Designing a nanobody against a Prochlorococcus DUF1330 protein

An aspartate juts from a mostly helical patch of our target, a DUF1330 domain-containing protein from Prochlorococcus. The binder is a 126-residue nanobody. All structures and outcomes here come from computational predictions of the interface, not from measurements.

Target sequence: MRKILIPLLLALSLPTSVNASGFWLLITTVKKPVAFKEYVQEFKPWLKSVGGSLVMKDSEPQIVEGRGGELSVVISFPSKQAAIDAYNSPEYQELTKKRWASTKKTNLIIMGLNK

Starting nanobody: DVQLVESGGGLVQAGGSLRLSCAASGFTFSNYFMYWGRQAPGKGREWVSGINSDGSRTAYASSVKGRFTISRDNAKNTLYLQMNNLKPEDTALYYCVKSNYSATSRTQRGPIKFYWGQGTQVTVSS

Predicted complex (target, then binder):
């Protein structure tokens, strides 16, 4: 009884990506893998604290047309405004220095759901 | 051009309060995220707090959370920092900071750039 209730209540009460309406789309190339891993370790708990979730990550994407990168990532947020606020937050702007130093040719686009 | 003019600094005893103001001009204030930063003697610049364009969301460094409150008055083009329960380690030059990220622009290219004001000195004595 207790084991089932605790996981079920947490799953039902937590925001999930199915309710998301804002997104970061990130395409990048990792230059310094060890430094990038350190960024990811700091990024993940921060992302959870602002209501974000890592939805997709592919380190070997198929590039069919146009420019791609070695790493493609989709991160969800409760809204497009939440995605914008997270990017502009002082905490992320400090964190992203490590991403900038460890990656190249980065495209980061903030998207919402269809109007 | 962008002008950020801080005021309200001064000398205060530990446990005291100060309210900083930043008069902003040269841009549409209500379109931009605004921030407070600081630099203590012999240290690098650090972020203190941030606020989104309509003031609905705020963020704080862990060292000031619960003691400092950022706010903005978009009608007066003014950014504020209420600092309560001040400690000697809060002694620093405090800066009003603007990013070049606009909520209404789709042409942002490259990393966000930040524009820092001249600063106002806050000195907290024991």
């Amino acid at each position: 009884m207790r084991k089932i209730l605790i996981p079920l209540l947490l799953a039902l009460s937590l925001p999930t990506s199915v309710n998301a309406s804002g997104f970061w789309l990130l395409i990048t190339t990792v230059k310094k893998p060890v430094a990038f891993k350190e960024y990811v370790q700091e990024f993940k708990p921060w992302l959870k604290s602002v209501g974000g979730s890592l939805v997709m990550k592919d380190s070997e994407p198929q590039i069919v047309e146009g420019r791609g990168g070695e790493l493609s990532v989709v991160i969800s947020f409760p809204s497009k405004q939440a995605a914008i606020d997270a990017y502009n937050s002082p905490e992320y702007q400090e964190l992203t220095k490590k991403r900038w130093a460890s990656t190249k040719k980065t495209n980061l686009i903030i998207m919402g759901l269809n109007k | 051009d962008v002008q950020l003019v801080e005021s309200g600094g001064g000398l205060v005893q530990a446990g005291g309060s100060l309210r900083l103001s930043c008069a902003a001009s040269g841009f549409t204030f209500s379109n931009y995220f605004m921030y407070w930063g600081r630099q203590a003697p012999g240290k690098g610049r650090e972020w203190v707090s941030g606020i989104n364009s309509d003031g609905s969301r705020t963020a704080y460094a862990s060292s000031v959370k619960g003691r400092f409150t950022i706010s903005r008055d978009n009608a007066k083009n003014t950014l504020y920092l209420q600092m309560n329960n001040l400690k000697p380690e809060d002694t620093a030059l405090y800066y009003c900071v603007k990013s070049n990220y606009s909520a209404t622009s789709r042409t942002q290219r490259g990393p966000i750039k930040f524009y820092w004001g001249q600063g106002t000195q806050v000195t907290v004595s024991s």

Numbering runs sequentially along each chain, without an antibody scheme. The aspartate is the target's D85, initially met by the binder's F33, N52 and R57, while CDR3 reaches toward the target's Y87, Q93 and W100. Every mutation is in the binder, and each trial is compared with the reference, the best design so far.

1. Is it true that the N52R, R57Y variant and the reference bind about equally? No, the variant is predicted to bind better, and it becomes the reference. In CDR2, N52 hydrogen-bonded to the target's D85 and R57 formed a salt bridge with it. Now R52 supplies that bridge and also touches the target's Q81, while Y57 rests against D85. The charge may be better placed, though neither mutation is tested alone.

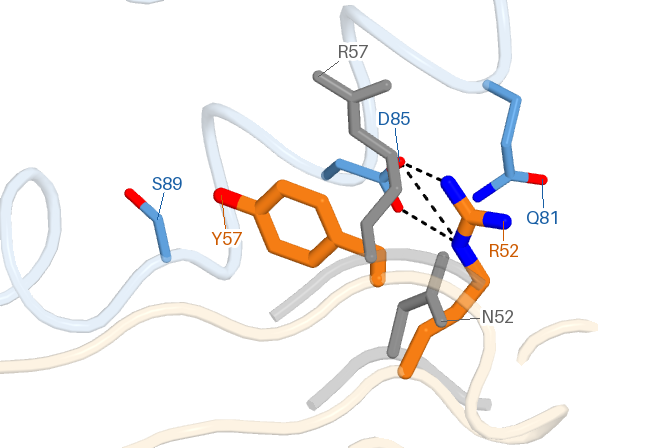
N52R and R57Y near the target's Q81, D85 and S89, with old side chains gray, new ones orange and target residues blue. The close-ups each come from a single predicted structure, whose polar contacts are dashed; a bond that most other predictions lack is treated as absent in the text.

2. Does the F33P, P111E variant retain less affinity than the reference? Yes, far less is predicted. F33 in CDR1 covered the target's I84, D85 and N88, and P111 in CDR3 touched its W100. The variant has no reliable pose, so we cannot tell which change is responsible.

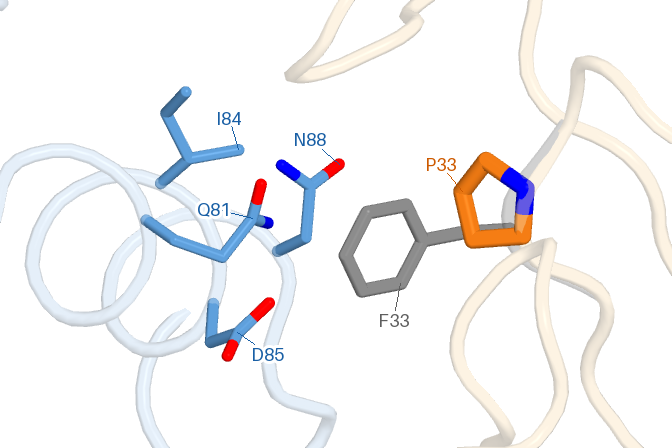
F33P laid onto the earlier pose, by the target's Q81, I84, D85 and N88.

3. Does R52S outperform the reference? No, it underperforms in the prediction. Serine only grazes the target's D85, giving up the salt bridge and the Q81 contact. Elsewhere, the binder's Y57 gains the target's S89 while F33 loses I84. Serine is probably too short, and lacks the charge, to replace arginine.

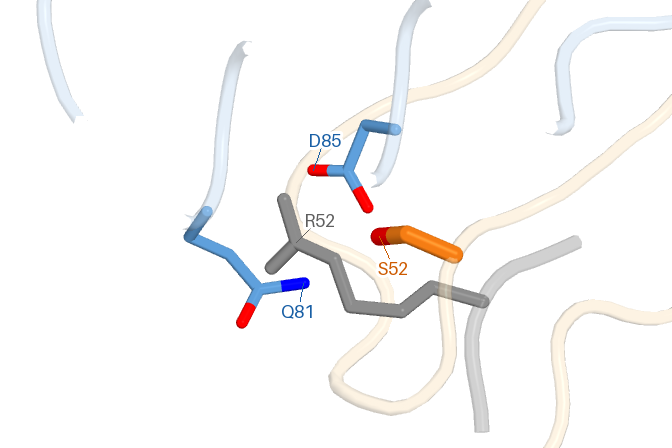
R52S beside the target's Q81 and D85.

4. Might F33L with P111Y make this a weaker binder? Yes, much weaker by prediction, with no trustworthy pose. Leucine removes the flat ring lying on the target's I84, D85 and N88, while tyrosine replaces the compact proline beside W100. Either could spoil the fit.

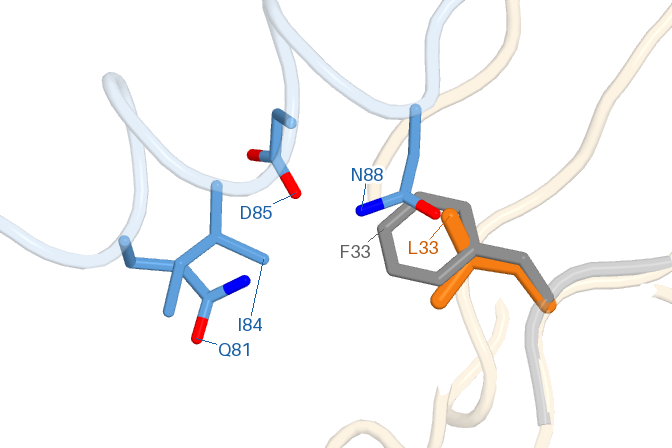
F33L laid onto the earlier pose, by the target's Q81, I84, D85 and N88.

5. How does the A59L, I112M variant compare with the reference in affinity? It is predicted to fall far short. In CDR2, L59 adds the target's S89 to alanine's contact with P90. In CDR3, M112 adds N88 and Q93 to isoleucine's contact with Y87. The binder's F33 loses I84, but the contacts do not explain so large a drop.

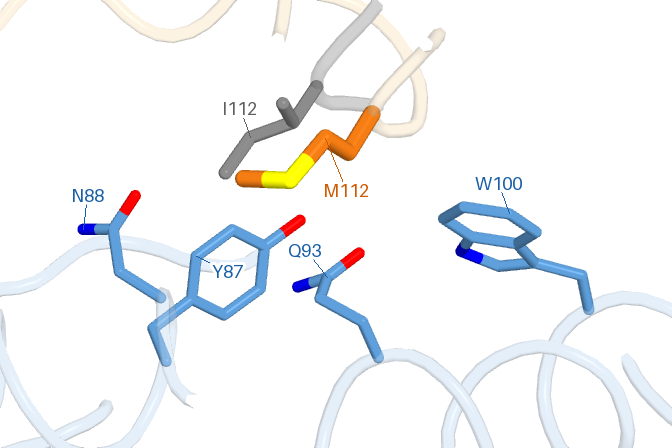
I112M among the target's Y87, N88, Q93 and W100.

6. After R52L, does the binder attach better than before? No, it is expected to attach far less well, and no dependable pose emerges. Leucine cannot form arginine's salt bridge with the target's D85, and a greasy side chain probably makes a poor neighbor for that carboxylate.

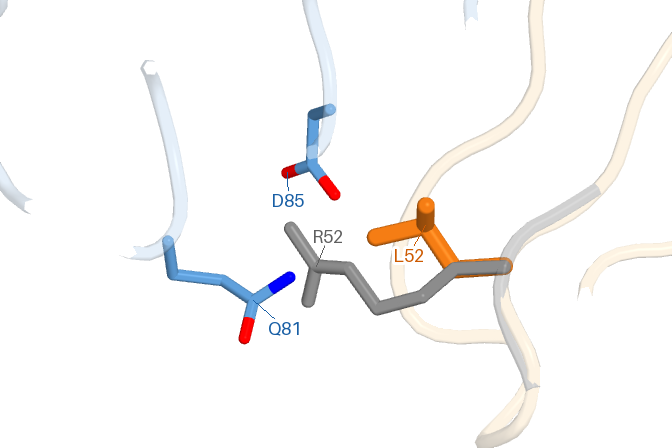
R52L laid onto the earlier pose, by the target's Q81 and D85.

7. Would you say that F33Y and the reference bind about equally? The prediction says otherwise: F33Y binds better and is carried forward. The ring still covers the target's I84, D85 and N88, and tyrosine adds hydrogen bonds to Q81 and D85. One extra hydroxyl apparently satisfies polar neighbors without sacrificing packing.

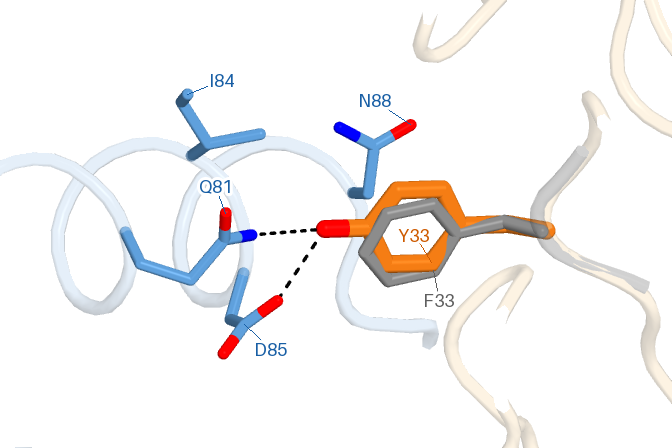
F33Y against the target's Q81, I84, D85 and N88.

8. Does the G50Y, G110W variant hold less affinity than the reference? No, it is predicted to hold more, and both mutations are kept. G50 in CDR2 only brushed the target's P90, whereas Y50 hydrogen-bonds to the D85 backbone and lies across N88, S89 and P90. G110 in CDR3 had no lasting contact, whereas W110 meets the target's W100. Both rings seem to fill empty space, though their shares of the gain are unknown.

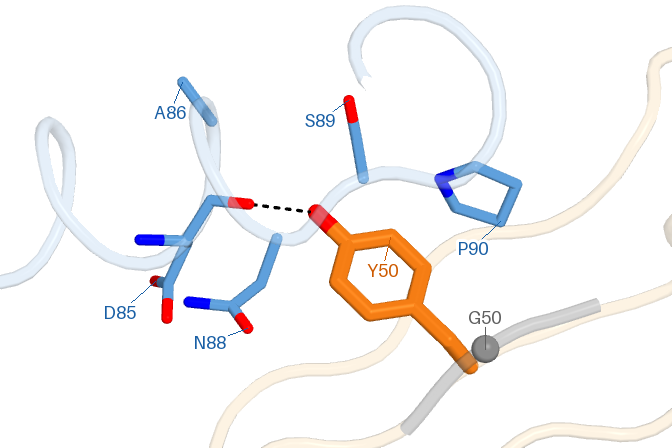
G50Y beside the target's D85, A86, N88, S89 and P90.

9. Does Y33I with Y50K beat the reference at binding? No, its computed binding is far worse, and its placement is uncertain. Both tyrosines hydrogen-bonded to the target's D85 and pressed against N88. Isoleucine has no hydroxyl, and flexible lysine offers no flat face, which may explain the decline.

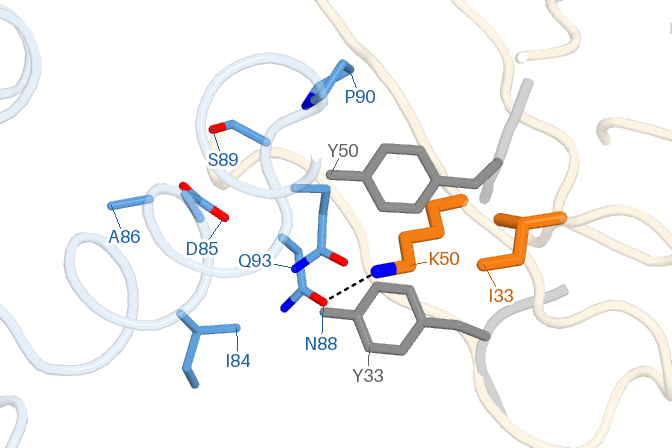
Y50K and Y33I near the target's I84, D85, A86, N88, S89, P90 and Q93.

10. Could R52Y weaken binding? Yes, it is predicted to weaken it greatly, leaving no convincing pose. Tyrosine can donate a hydrogen bond but cannot replace the salt bridge to the target's D85. With serine and leucine also doing worse, arginine's charge and reach look important here.

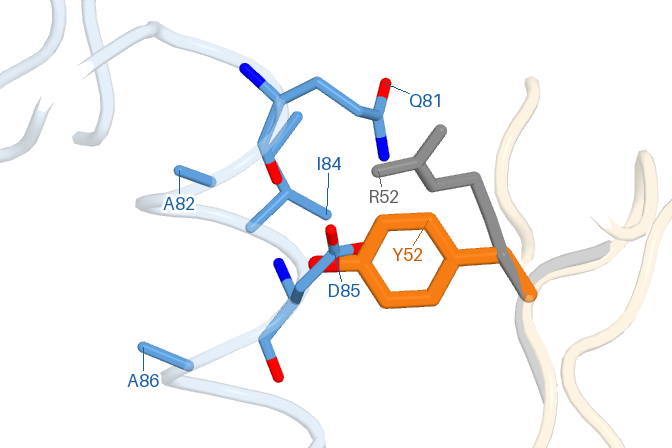
R52Y laid onto the earlier pose, by the target's Q81, A82, I84, D85 and A86.

11. Where does Y101Q stand against the reference? Its predicted affinity is far lower. Y101 in CDR3 nestled against the target's I84, Y87 and N88, while glutamine only skims the last two. The binder's framework W47 gains a hydrogen bond to the target's E94, and I112 replaces P111 in touching W100. These shifts apparently cannot make up for the ring's broad surface.

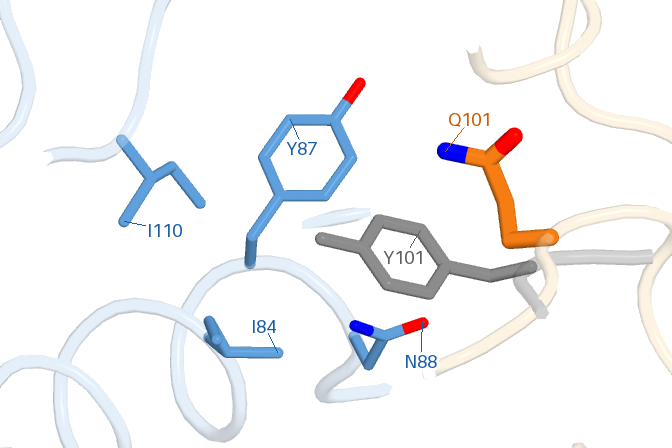
Y101Q near the target's I84, Y87, N88 and I110.

12. With Y33D and Y50I, does the binder attach more firmly? No, far less firmly according to the model, which finds no secure pose. Aspartate would bring a negative charge near the target's D85, and isoleucine cannot make Y50's hydrogen bond to that residue's backbone. Either is a plausible cause.

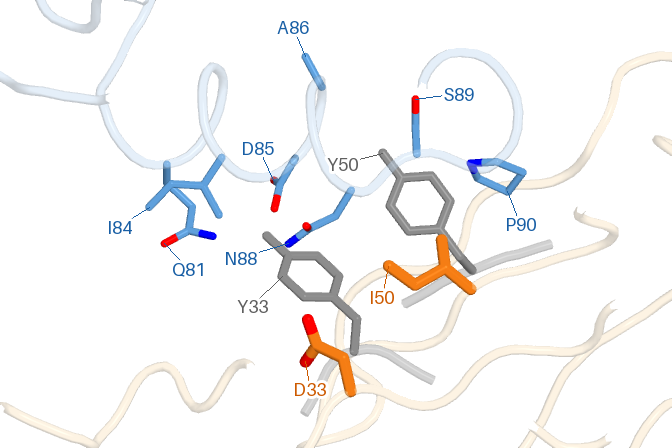
Y50I and Y33D near the target's Q81, I84, D85, A86, N88, S89 and P90.

13. The P111T, F114Y variant and the reference bind about equally: true or false? False, as the variant is predicted to bind far worse. Both CDR3 positions keep their target partners, W100 for T111 and Q93 for Y114, but the binder's W110 loses W100. Proline may have held the loop in shape, although the added hydroxyl at 114 could also matter.

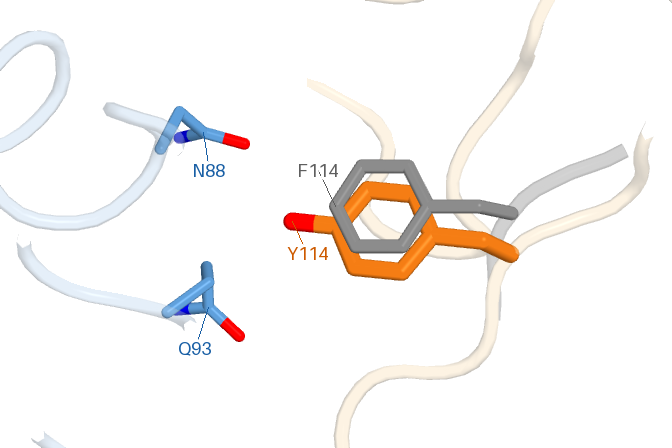
F114Y beside the target's N88 and Q93.

14. Is less affinity left after Y35V and P111F? Yes, far less in the prediction, and the pose is unresolved. Y35, at the edge of CDR1, hydrogen-bonded to the target's N88 backbone and touched P90. Valine cannot make that bond, while phenylalanine may crowd the space beside the target's W100.

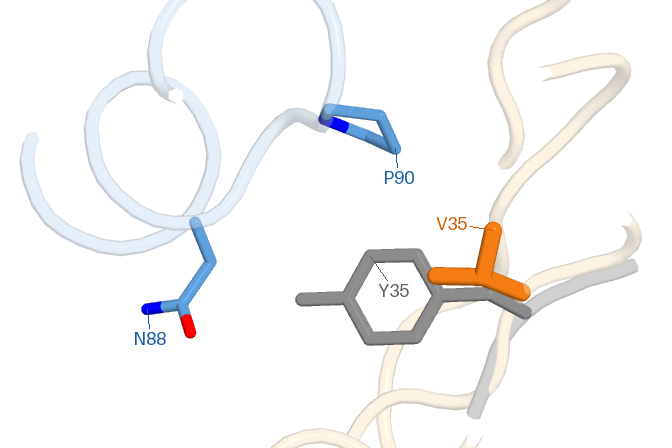
Y35V near the target's N88 and P90.

15. Does the Y33H, Y50G variant outdo the reference? No, it is predicted to do far worse, with no credible pose. Histidine has a shorter reach toward the target's Q81 and D85, and glycine removes the ring over N88, S89 and P90. An earlier reference managed with G50, so that reversal is probably not the whole story.

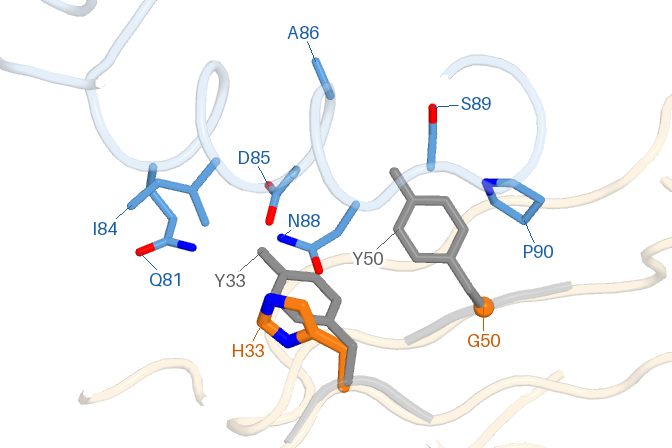
Y33H and Y50G laid onto the earlier pose, by the target's Q81, I84, D85, A86, N88, S89 and P90.

16. Do Y33Q and Y101F make a weaker binder? Yes, a far weaker one is predicted, without a settled pose. Both tyrosines touched the target's I84 and N88. Glutamine loses the ring at 33, while phenylalanine drops only the hydroxyl at 101. The first change looks more disruptive, but this pair cannot establish that.

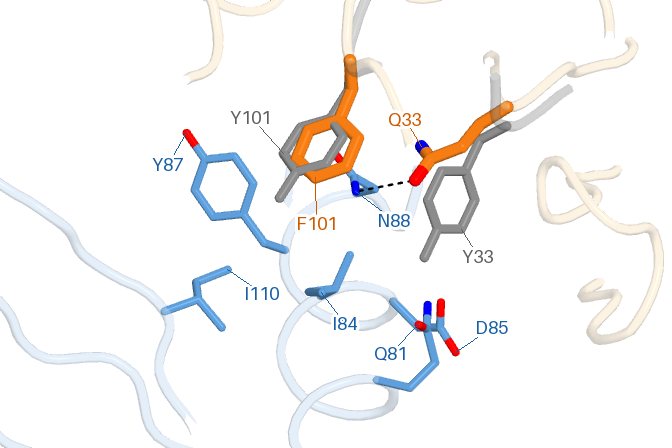
Y33Q and Y101F near the target's Q81, I84, D85, Y87, N88 and I110.

17. How does Y50E with S99I measure up to the reference? It falls far short in computed affinity and cannot be placed reliably. Glutamate trades the ring over the target's N88, S89 and P90 for a negative charge near D85. Isoleucine adds bulk in CDR3, where S99 only brushed N88. Repulsion or crowding could be responsible.

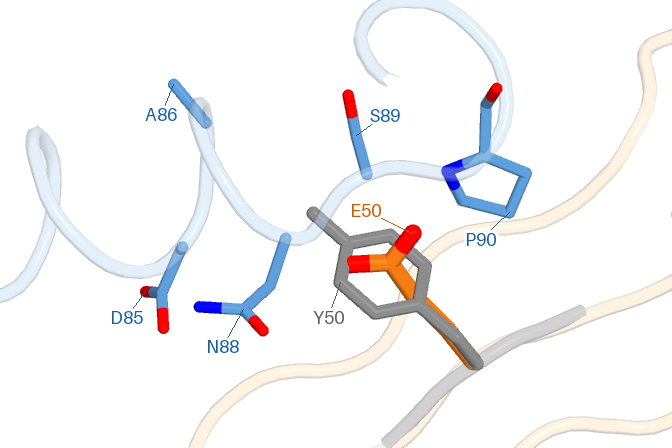
Y50E laid onto the earlier pose, by the target's D85, A86, N88, S89 and P90.

18. After Y57S and P111G, is attachment any better? No, it is predicted to be far worse. S57 scarcely reaches the target's D85, where tyrosine rested, and G111 only grazes Y87 and proline's partner, W100. The binder's I112 gains N88, but Y50 loses it, W110 leaves W100, and Y33 loses a hydrogen bond to the D85 backbone. Smaller side chains and a more flexible loop may loosen the whole interface.

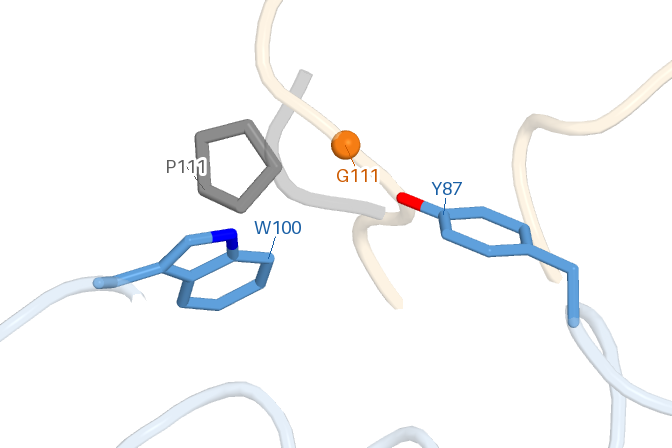
P111G near the target's Y87 and W100.

The best design overall comes from trial 8 and carries F33Y, G50Y, N52R, R57Y and G110W. It is predicted to bind far better than the start, with a confidently modelled interface.

Final nanobody: DVQLVESGGGLVQAGGSLRLSCAASGFTFSNYYMYWGRQAPGKGREWVSYIRSDGSYTAYASSVKGRFTISRDNAKNTLYLQMNNLKPEDTALYYCVKSNYSATSRTQRWPIKFYWGQGTQVTVSS

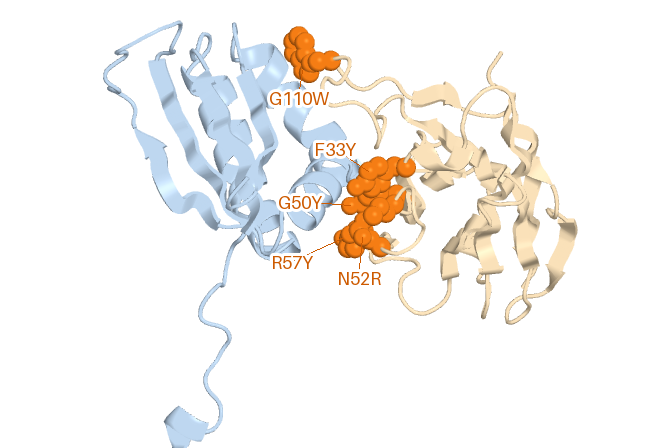
The whole final complex, with the target pale blue, the binder pale orange and side chains that differ from the start as orange spheres.

What does this target want? The predictions favor surrounding its D85 with the binder's arginine at 52 for a salt bridge, tyrosines at 33 and 50 for hydrogen bonds and packing, and tyrosine at 57 for cover. They favor a broad ring at 101 against the target's I84, Y87 and N88. The binder's Y35 and W47 rest on the target's P90, W110 and P111 meet its W100, and I112 and F114 touch its Q93.

The clearest changes to avoid are serine, leucine or tyrosine at 52 and glutamine at 101, each tested alone. Paired mutations also argue, less directly, against replacing P111, removing the interface tyrosines or placing acids near the target's D85. Extra contact alone is no guarantee: the modelled gains come with aromatic rings and with polar groups that find a partner.